Mutational analysis of a minibinder against a MaoC family protein

The target is a MaoC family dehydratase N-terminal domain-containing protein from Chloroflexota.

Target sequence: MSKGAQDLILQQPGNELAVLELTVTPELNQQFLYAMEDFHPRYLETSGNEQPIVHPSLLLLMSIPSKSPSFHLPPGWAIIHAGDETEFIQPARVGTKLLISWKVAKVWEKRGKPYSEVDTRIVDENGVDILRRKVIITYTVYRDAQQEEGGH

Starting binder sequence: MIKLILNLDDFLEEKEDYKIIDTDPIPFRYLPDGTATATYTVLYEDKDGNKYVETVPVKVEYED

Folding the sequences together gives this model.
Amino acid sequence: MSKGAQDLILQQPGNELAVLELTVTPELNQQFLYAMEDFHPRYLETSGNEQPIVHPSLLLLMSIPSKSPSFHLPPGWAIIHAGDETEFIQPARVGTKLLISWKVAKVWEKRGKPYSEVDTRIVDENGVDILRRKVIITYTVYRDAQQEEGGH
Amino acid sequence: MIKLILNLDDFLEEKEDYKIIDTDPIPFRYLPDGTATATYTVLYEDKDGNKYVETVPVKVEYED
Repeated sequence: MSKGAQDLILQQPGNELAVLELTVTPELNQQFLYAMEDFHPRYLETSGNEQPIVHPSLLLLMSIPSKSPSFHLPPGWAIIHAGDETEFIQPARVGTKLLISWKVAKVWEKRGKPYSEVDTRIVDENGVDILRRKVIITYTVYRDAQQEEGGH
Repeated sequence: MIKLILNLDDFLEEKEDYKIIDTDPIPFRYLPDGTATATYTVLYEDKDGNKYVETVPVKVEYED
């Protein structure tokens, strides 16, 4: 671990990142559908007064740990997605406020590199569970454009 | 309920001498038969600066 290891907020078990409040607007969801070239009727159709369903990949994008308002890393560091278990519990509707939370569940090392599991949840404003994830991350360091050597 | 499972442990071991540059979100799609697919794309670089793209499959599980 480098001198900046104490700044690795995802390497402290039990640490909770700041919650992200997110309302997916119709414009954002539609822009995402065009970017994905995915026009499945579930994302376009309404029934009565219900809004369309938020695209699941948009929820995946917005629930990575780097989206938390309190997320930070030392200069030149980035997180790497090493694993993921995601459960889609209930669809989210466009226009509904969502709350996205992150908690570091456990940390370990593999070949001298730090890893962590970040337990992630999305709930709506009424407390309905939308999504649960276990995100496994590790790190890369861009300074000197090389991997750590001899570190363990 | 749909569950997605991604495991990059073997990939990261095989690419130990490479630098992972970027990853795309898991593109999720419903298929006409009612099932779903998801994939995961990794951009990586060798020591000479050459860049490569590889798609890693995401396992999809169904409950109820």

All structures and changes in binding described here are computed predictions, not measurements.

The starting binder is the initial reference for comparison. E16Y/R29E replaces a loop glutamate that grazes target R111 and an arginine that lies against target M36, hydrogen bonding to its backbone. The mutant is a poorer predicted binder. Y16 finds no stable partner, and E29 loses target M36 and only brushes target D38, whose negative charge may repel it.

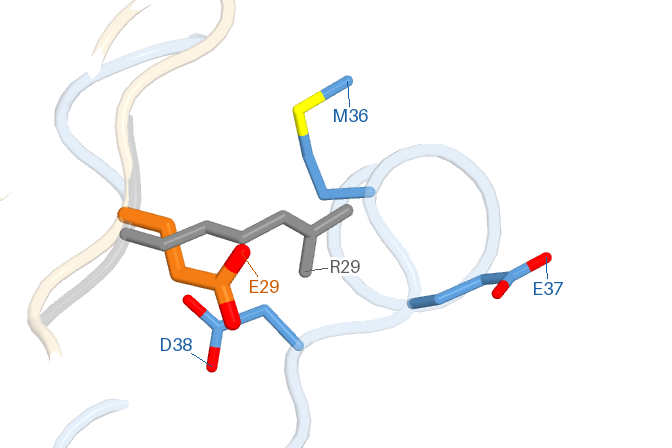
R29E near target M36, E37 and D38, with the old side chain gray, the new one orange and target residues blue. In every panel, a dashed line is a polar contact in that particular model; a bond that most other predictions lack is treated as absent in the text.

K15I/F28Y changes a helix lysine with no stable target contact and a phenylalanine resting against target P56 and F88. A poorer predicted binder results. I15 stays off the target and Y28 keeps the old interactions, so the contacts leave the decline unexplained.

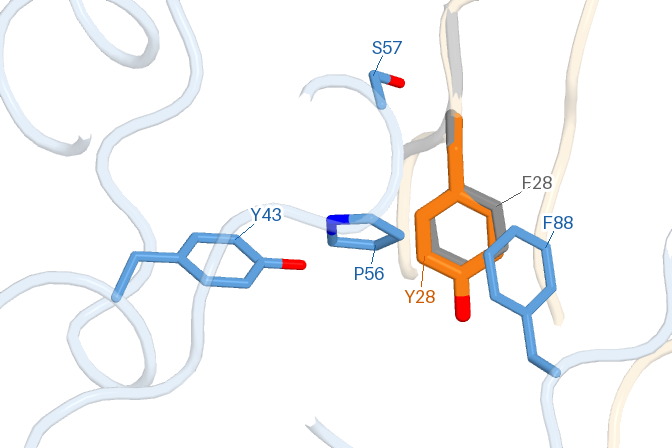
F28Y with target Y43, P56, S57 and F88.

K19Q/Y40I alters two strand residues that touch target Y142 and H81, respectively. This is a far better predicted binder and becomes the reference. Q19 hydrogen bonds to target T140 and the V141 backbone, while I40 stays against target H81. Binder L4, L6 and I21 gain contacts with target T86, H81 and Y142, respectively. The amide probably suits the target strand's polar groups, although neither mutation is tested alone.

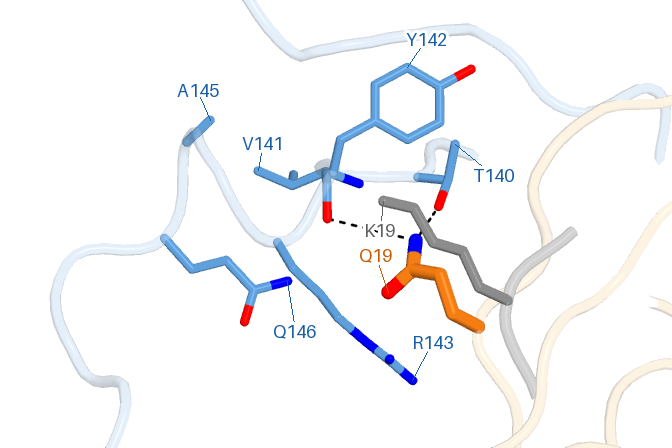
K19Q beside target T140, V141, Y142 and R143.

In N7D/E13K, the original asparagine grazes target A82 and the helix glutamate lies against target R111. The pair makes a poorer predicted binder. D7 remains marginal, K13 loses contact, and binder Q19 and I21 lose hydrogen bonds to target V141 and Y142. Repulsion between the new lysine and target R111 may contribute.

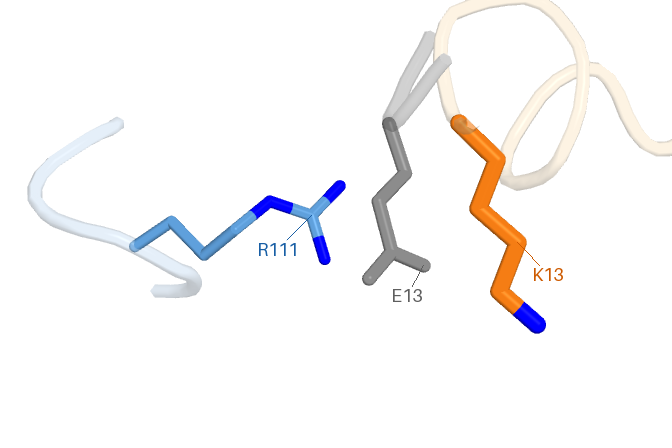
E13K and target R111.

I21L/P27V changes an isoleucine that touches target Y142, also bonding to it through the backbone, and a third-strand proline against target M36. The mutant is a better predicted binder and is carried forward as the reference. Both new residues keep these contacts. Binder Y30 gains a hydrogen bond to target R42 and contact with target Y43, while binder E45 loses a salt bridge to target R143. Valine may suit the strand better than proline, but its effect is not isolated.

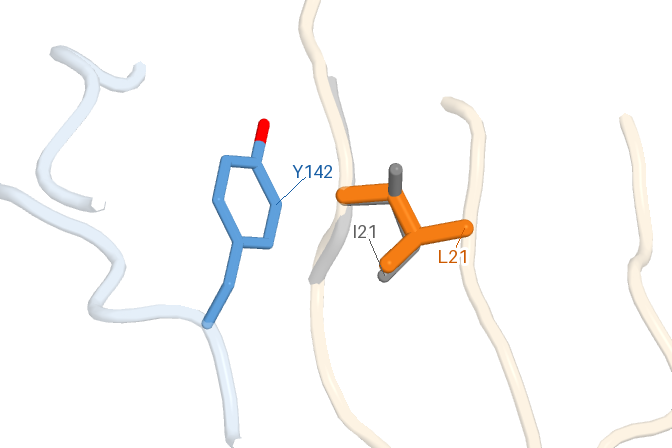
I21L beside target Y142.

M1L/I20V replaces residues that rest against target E87 and I80, respectively. Predicted binding is about the same. L1 only brushes target F88, while V20 retains target I80 and a backbone hydrogen bond to target T140, suggesting that a smaller branched side chain suffices.

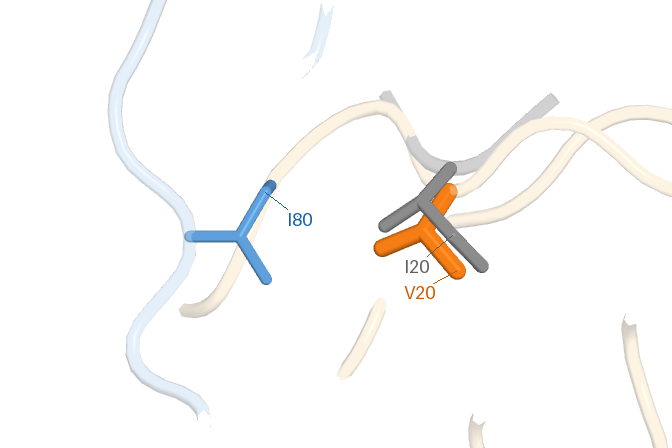
I20V beside target I80.

Both first-strand residues changed in M1A/K3R touch target E87. The mutant is neither a better nor a poorer predicted binder. A1 grazes target F88, and R3 adds a salt bridge to target E85. Any benefit may be offset as binder Y30 loses target R42 and Y43.

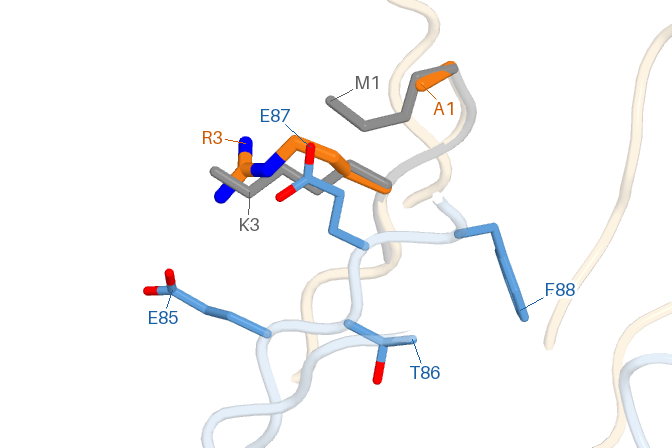
K3R and M1A along target E85, T86, E87 and F88.

K3N/L8I changes the same lysine and a loop leucine that meets target A82 through close contact and backbone pairing. This mutant is a poorer predicted binder. Both positions keep their partners, leaving the cause unclear. Lost positive charge near target E87 could matter, as could isoleucine's branching close to the backbone.

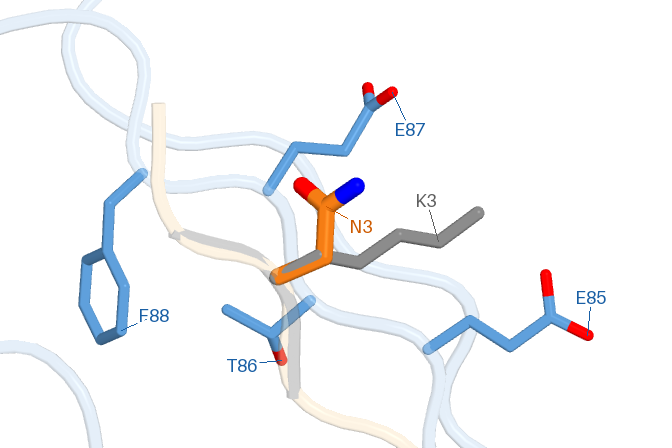
K3N opposite target E85, T86, E87 and F88.

L21A/I26A shortens the leucine beside target Y142 and a loop isoleucine nestled among target L60, H81 and D84. The result is a poorer predicted binder. A21 has no lasting contact and A26 merely skims target S57 and L60. Reduced hydrophobic burial is the likely cause, despite new contact between binder P25 and target I64.

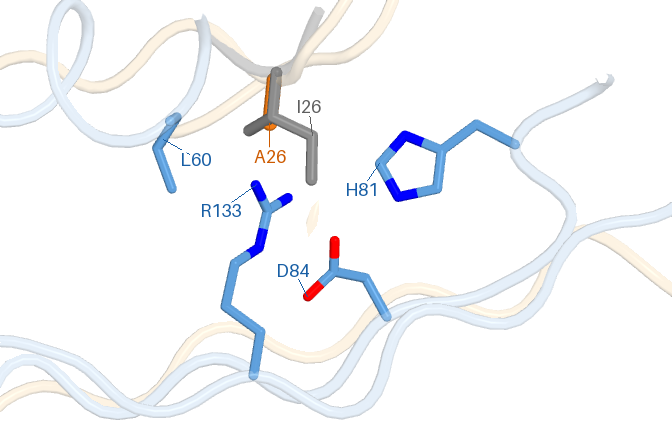
I26A among target L60, H81, D84 and R133.

F28A/R29F replaces the ring against target P56 and F88 and the arginine against target M36. The mutant is a comparable predicted binder. A28 keeps only its backbone hydrogen bond to target S57, while F29 spreads across target M36, D38 and H55. The new ring may compensate for the one removed.

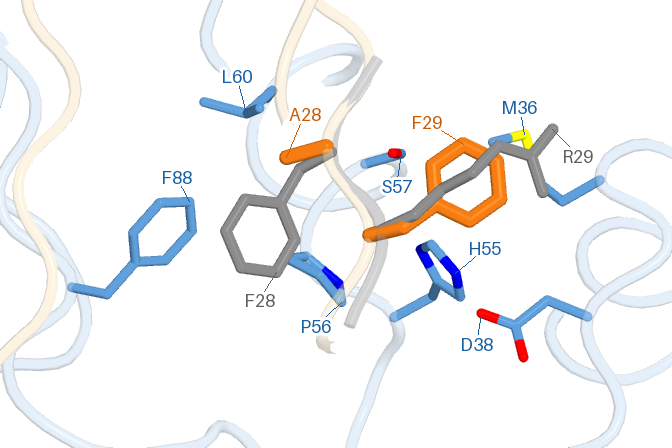
F28A and R29F with target M36, D38, H55, P56, S57 and F88.

I20T/D22T alters two second-strand residues that touch target I80, the first closely and the second faintly. Predicted binding changes little. T20 preserves the isoleucine's contacts, perhaps through its similar branching, and T22 stays peripheral. Binder E45 and D46 gain polar interactions with target R143, without evident benefit.

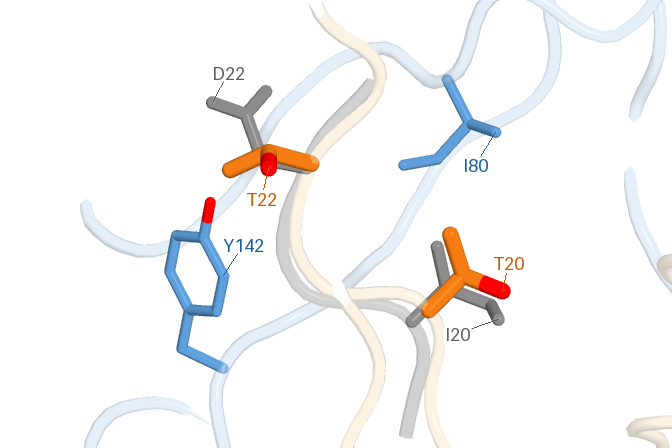
I20T and D22T near target I80 and Y142.

I2V/T23L changes an isoleucine paired with target F88 and a threonine that touches target H81 and hydrogen bonds to its backbone. Together they give a poorer predicted binder. V2 keeps its contacts, whereas L23 meets target I80 and H81 without the hydrogen bond. Loss of the threonine hydroxyl is a plausible cause.

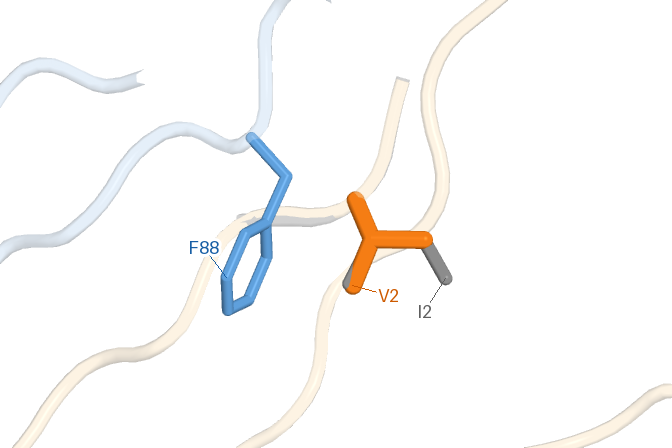
I2V beside target F88.

M1G/Q19H replaces the methionine against target E87 and the glutamine bonded to target T140. As a predicted binder, the mutant roughly matches the reference. G1 makes little contact, while H19 hydrogen bonds to target T140 and V141 and touches target Y142. Histidine apparently can fill the amide's polar role.

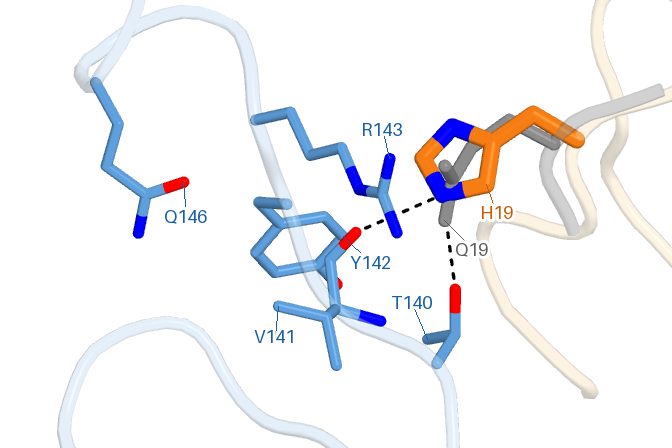
Q19H beside target T140, V141, Y142 and R143.

K3E/L8N returns to the lysine against target E87 and the leucine against target A82. It is a poorer predicted binder. E3 brings negative charge close to target E87, while N8 retains target A82 and adds a hydrogen bond to the target H81 backbone. Charge repulsion or the loss of a nonpolar side chain may outweigh that bond.

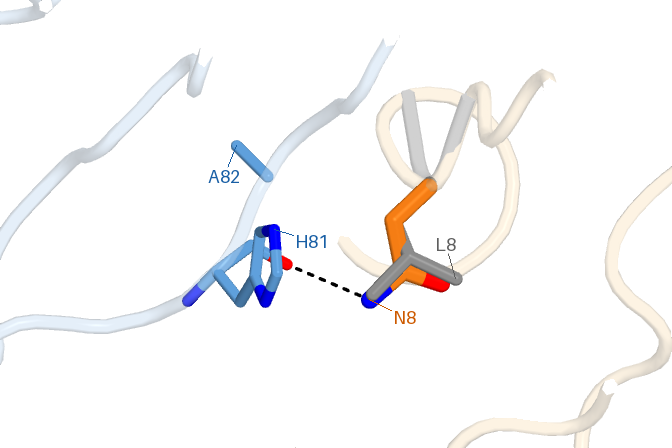
L8N with target H81 and A82.

I5A/D22I changes residues that only skim target D84 and I80, respectively. The mutant is a similar predicted binder. A5 still grazes target D84 and I22 brushes target Y142. Salt bridges appear elsewhere, but these two positions seem to contribute little.

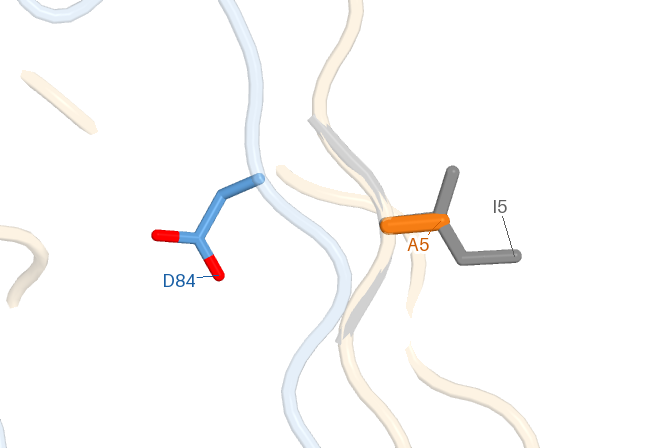
I5A near target D84.

F28H/R29H puts histidines in place of the residues against target P56 and F88 and against target M36. The outcome is a poorer predicted binder. H28 keeps target P56 and S57 but loses F88, and H29 touches target M36 without the hydrogen bond. Unlike phenylalanine at binder position 29, histidine gains no partners, which may leave these losses uncompensated.

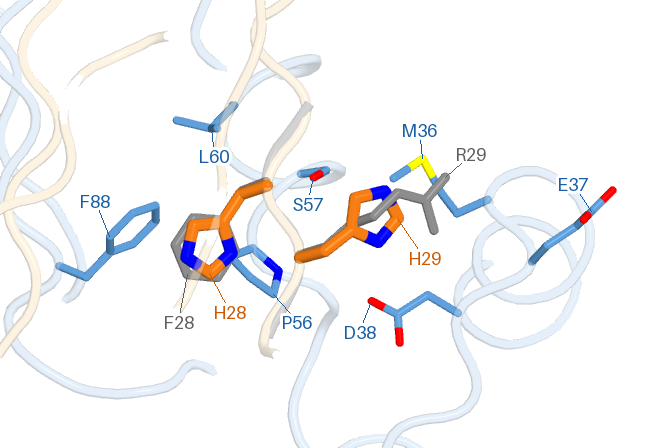
F28H and R29H with target M36, P56, S57 and F88.

L6I/L12F alters a strand leucine lying across target H81, G83 and D84 and a helix leucine grazing target A82 and Y115. Predicted binding is essentially unchanged. I6 loses target H81 but keeps its backbone pairing, while F12 settles against target I80 and A82. The loss and gain may cancel.

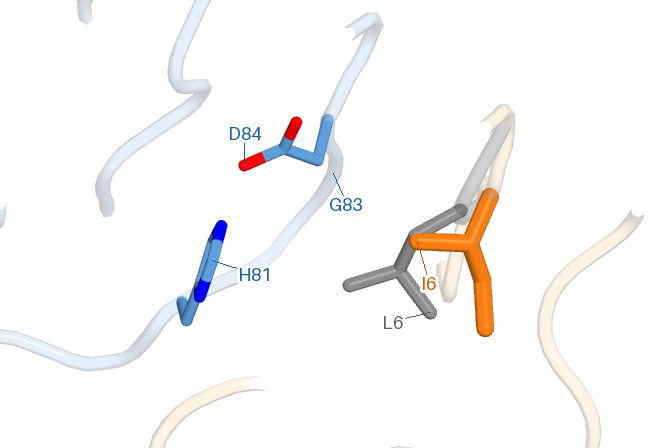
L6I with target H81, G83 and D84.

I2V/E13W changes the residues against target F88 and R111, respectively. This predicted binder is on a par with the reference. Both contacts persist, and tryptophan can presumably lie along the arginine without the repulsion a lysine would meet. The tolerance of I2V here also points toward T23L in the earlier decline.

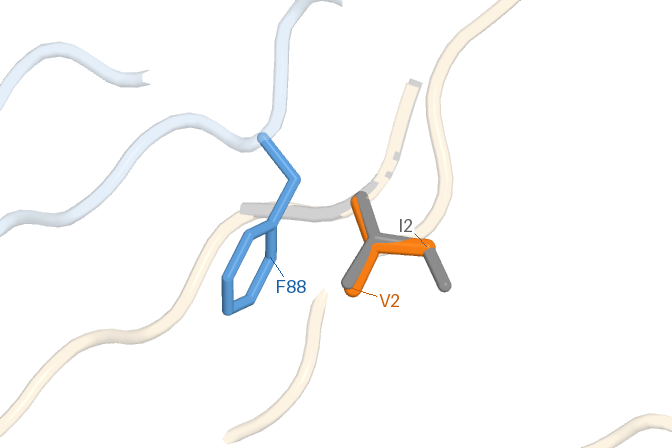
I2V next to target F88.

The best design overall carries K19Q/I21L/P27V/Y40I and is a far better predicted binder than the start, with a confidently modelled interface.

Final binder sequence: MIKLILNLDDFLEEKEDYQILDTDPIVFRYLPDGTATATITVLYEDKDGNKYVETVPVKVEYED

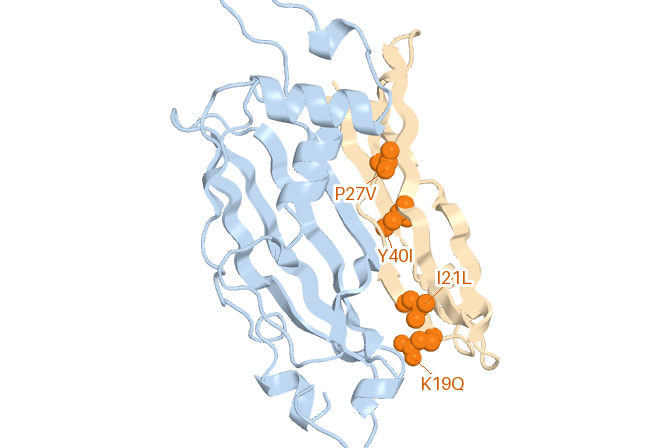
The final complex, with the target pale blue, the binder pale orange and side chains that differ from the start as orange spheres.

The predictions favor a binder whose I2, L4, L6 and L8 pair their backbones with target F88, T86, D84 and A82 while supplying aliphatic side chains. Along the binder's second strand, they favor glutamine or histidine at 19 for target T140, a branched residue at 20 for target I80, leucine at 21 for target Y142 and threonine at 23 for the target H81 backbone. Nonpolar binder residues I26, V27 and I40 cover target L60, M36 and H81, and phenylalanine appears useful at binder position 28 or 29.

Because the mutations come in pairs, individual preferences remain inferences. The predictions argue against acidic residues at binder positions 3 and 29 and lysine at 13, all near like charges on the target. They also disfavor shortening binder positions 21 and 26 together, placing histidine at both 28 and 29, or giving up the hydrogen bond at 23.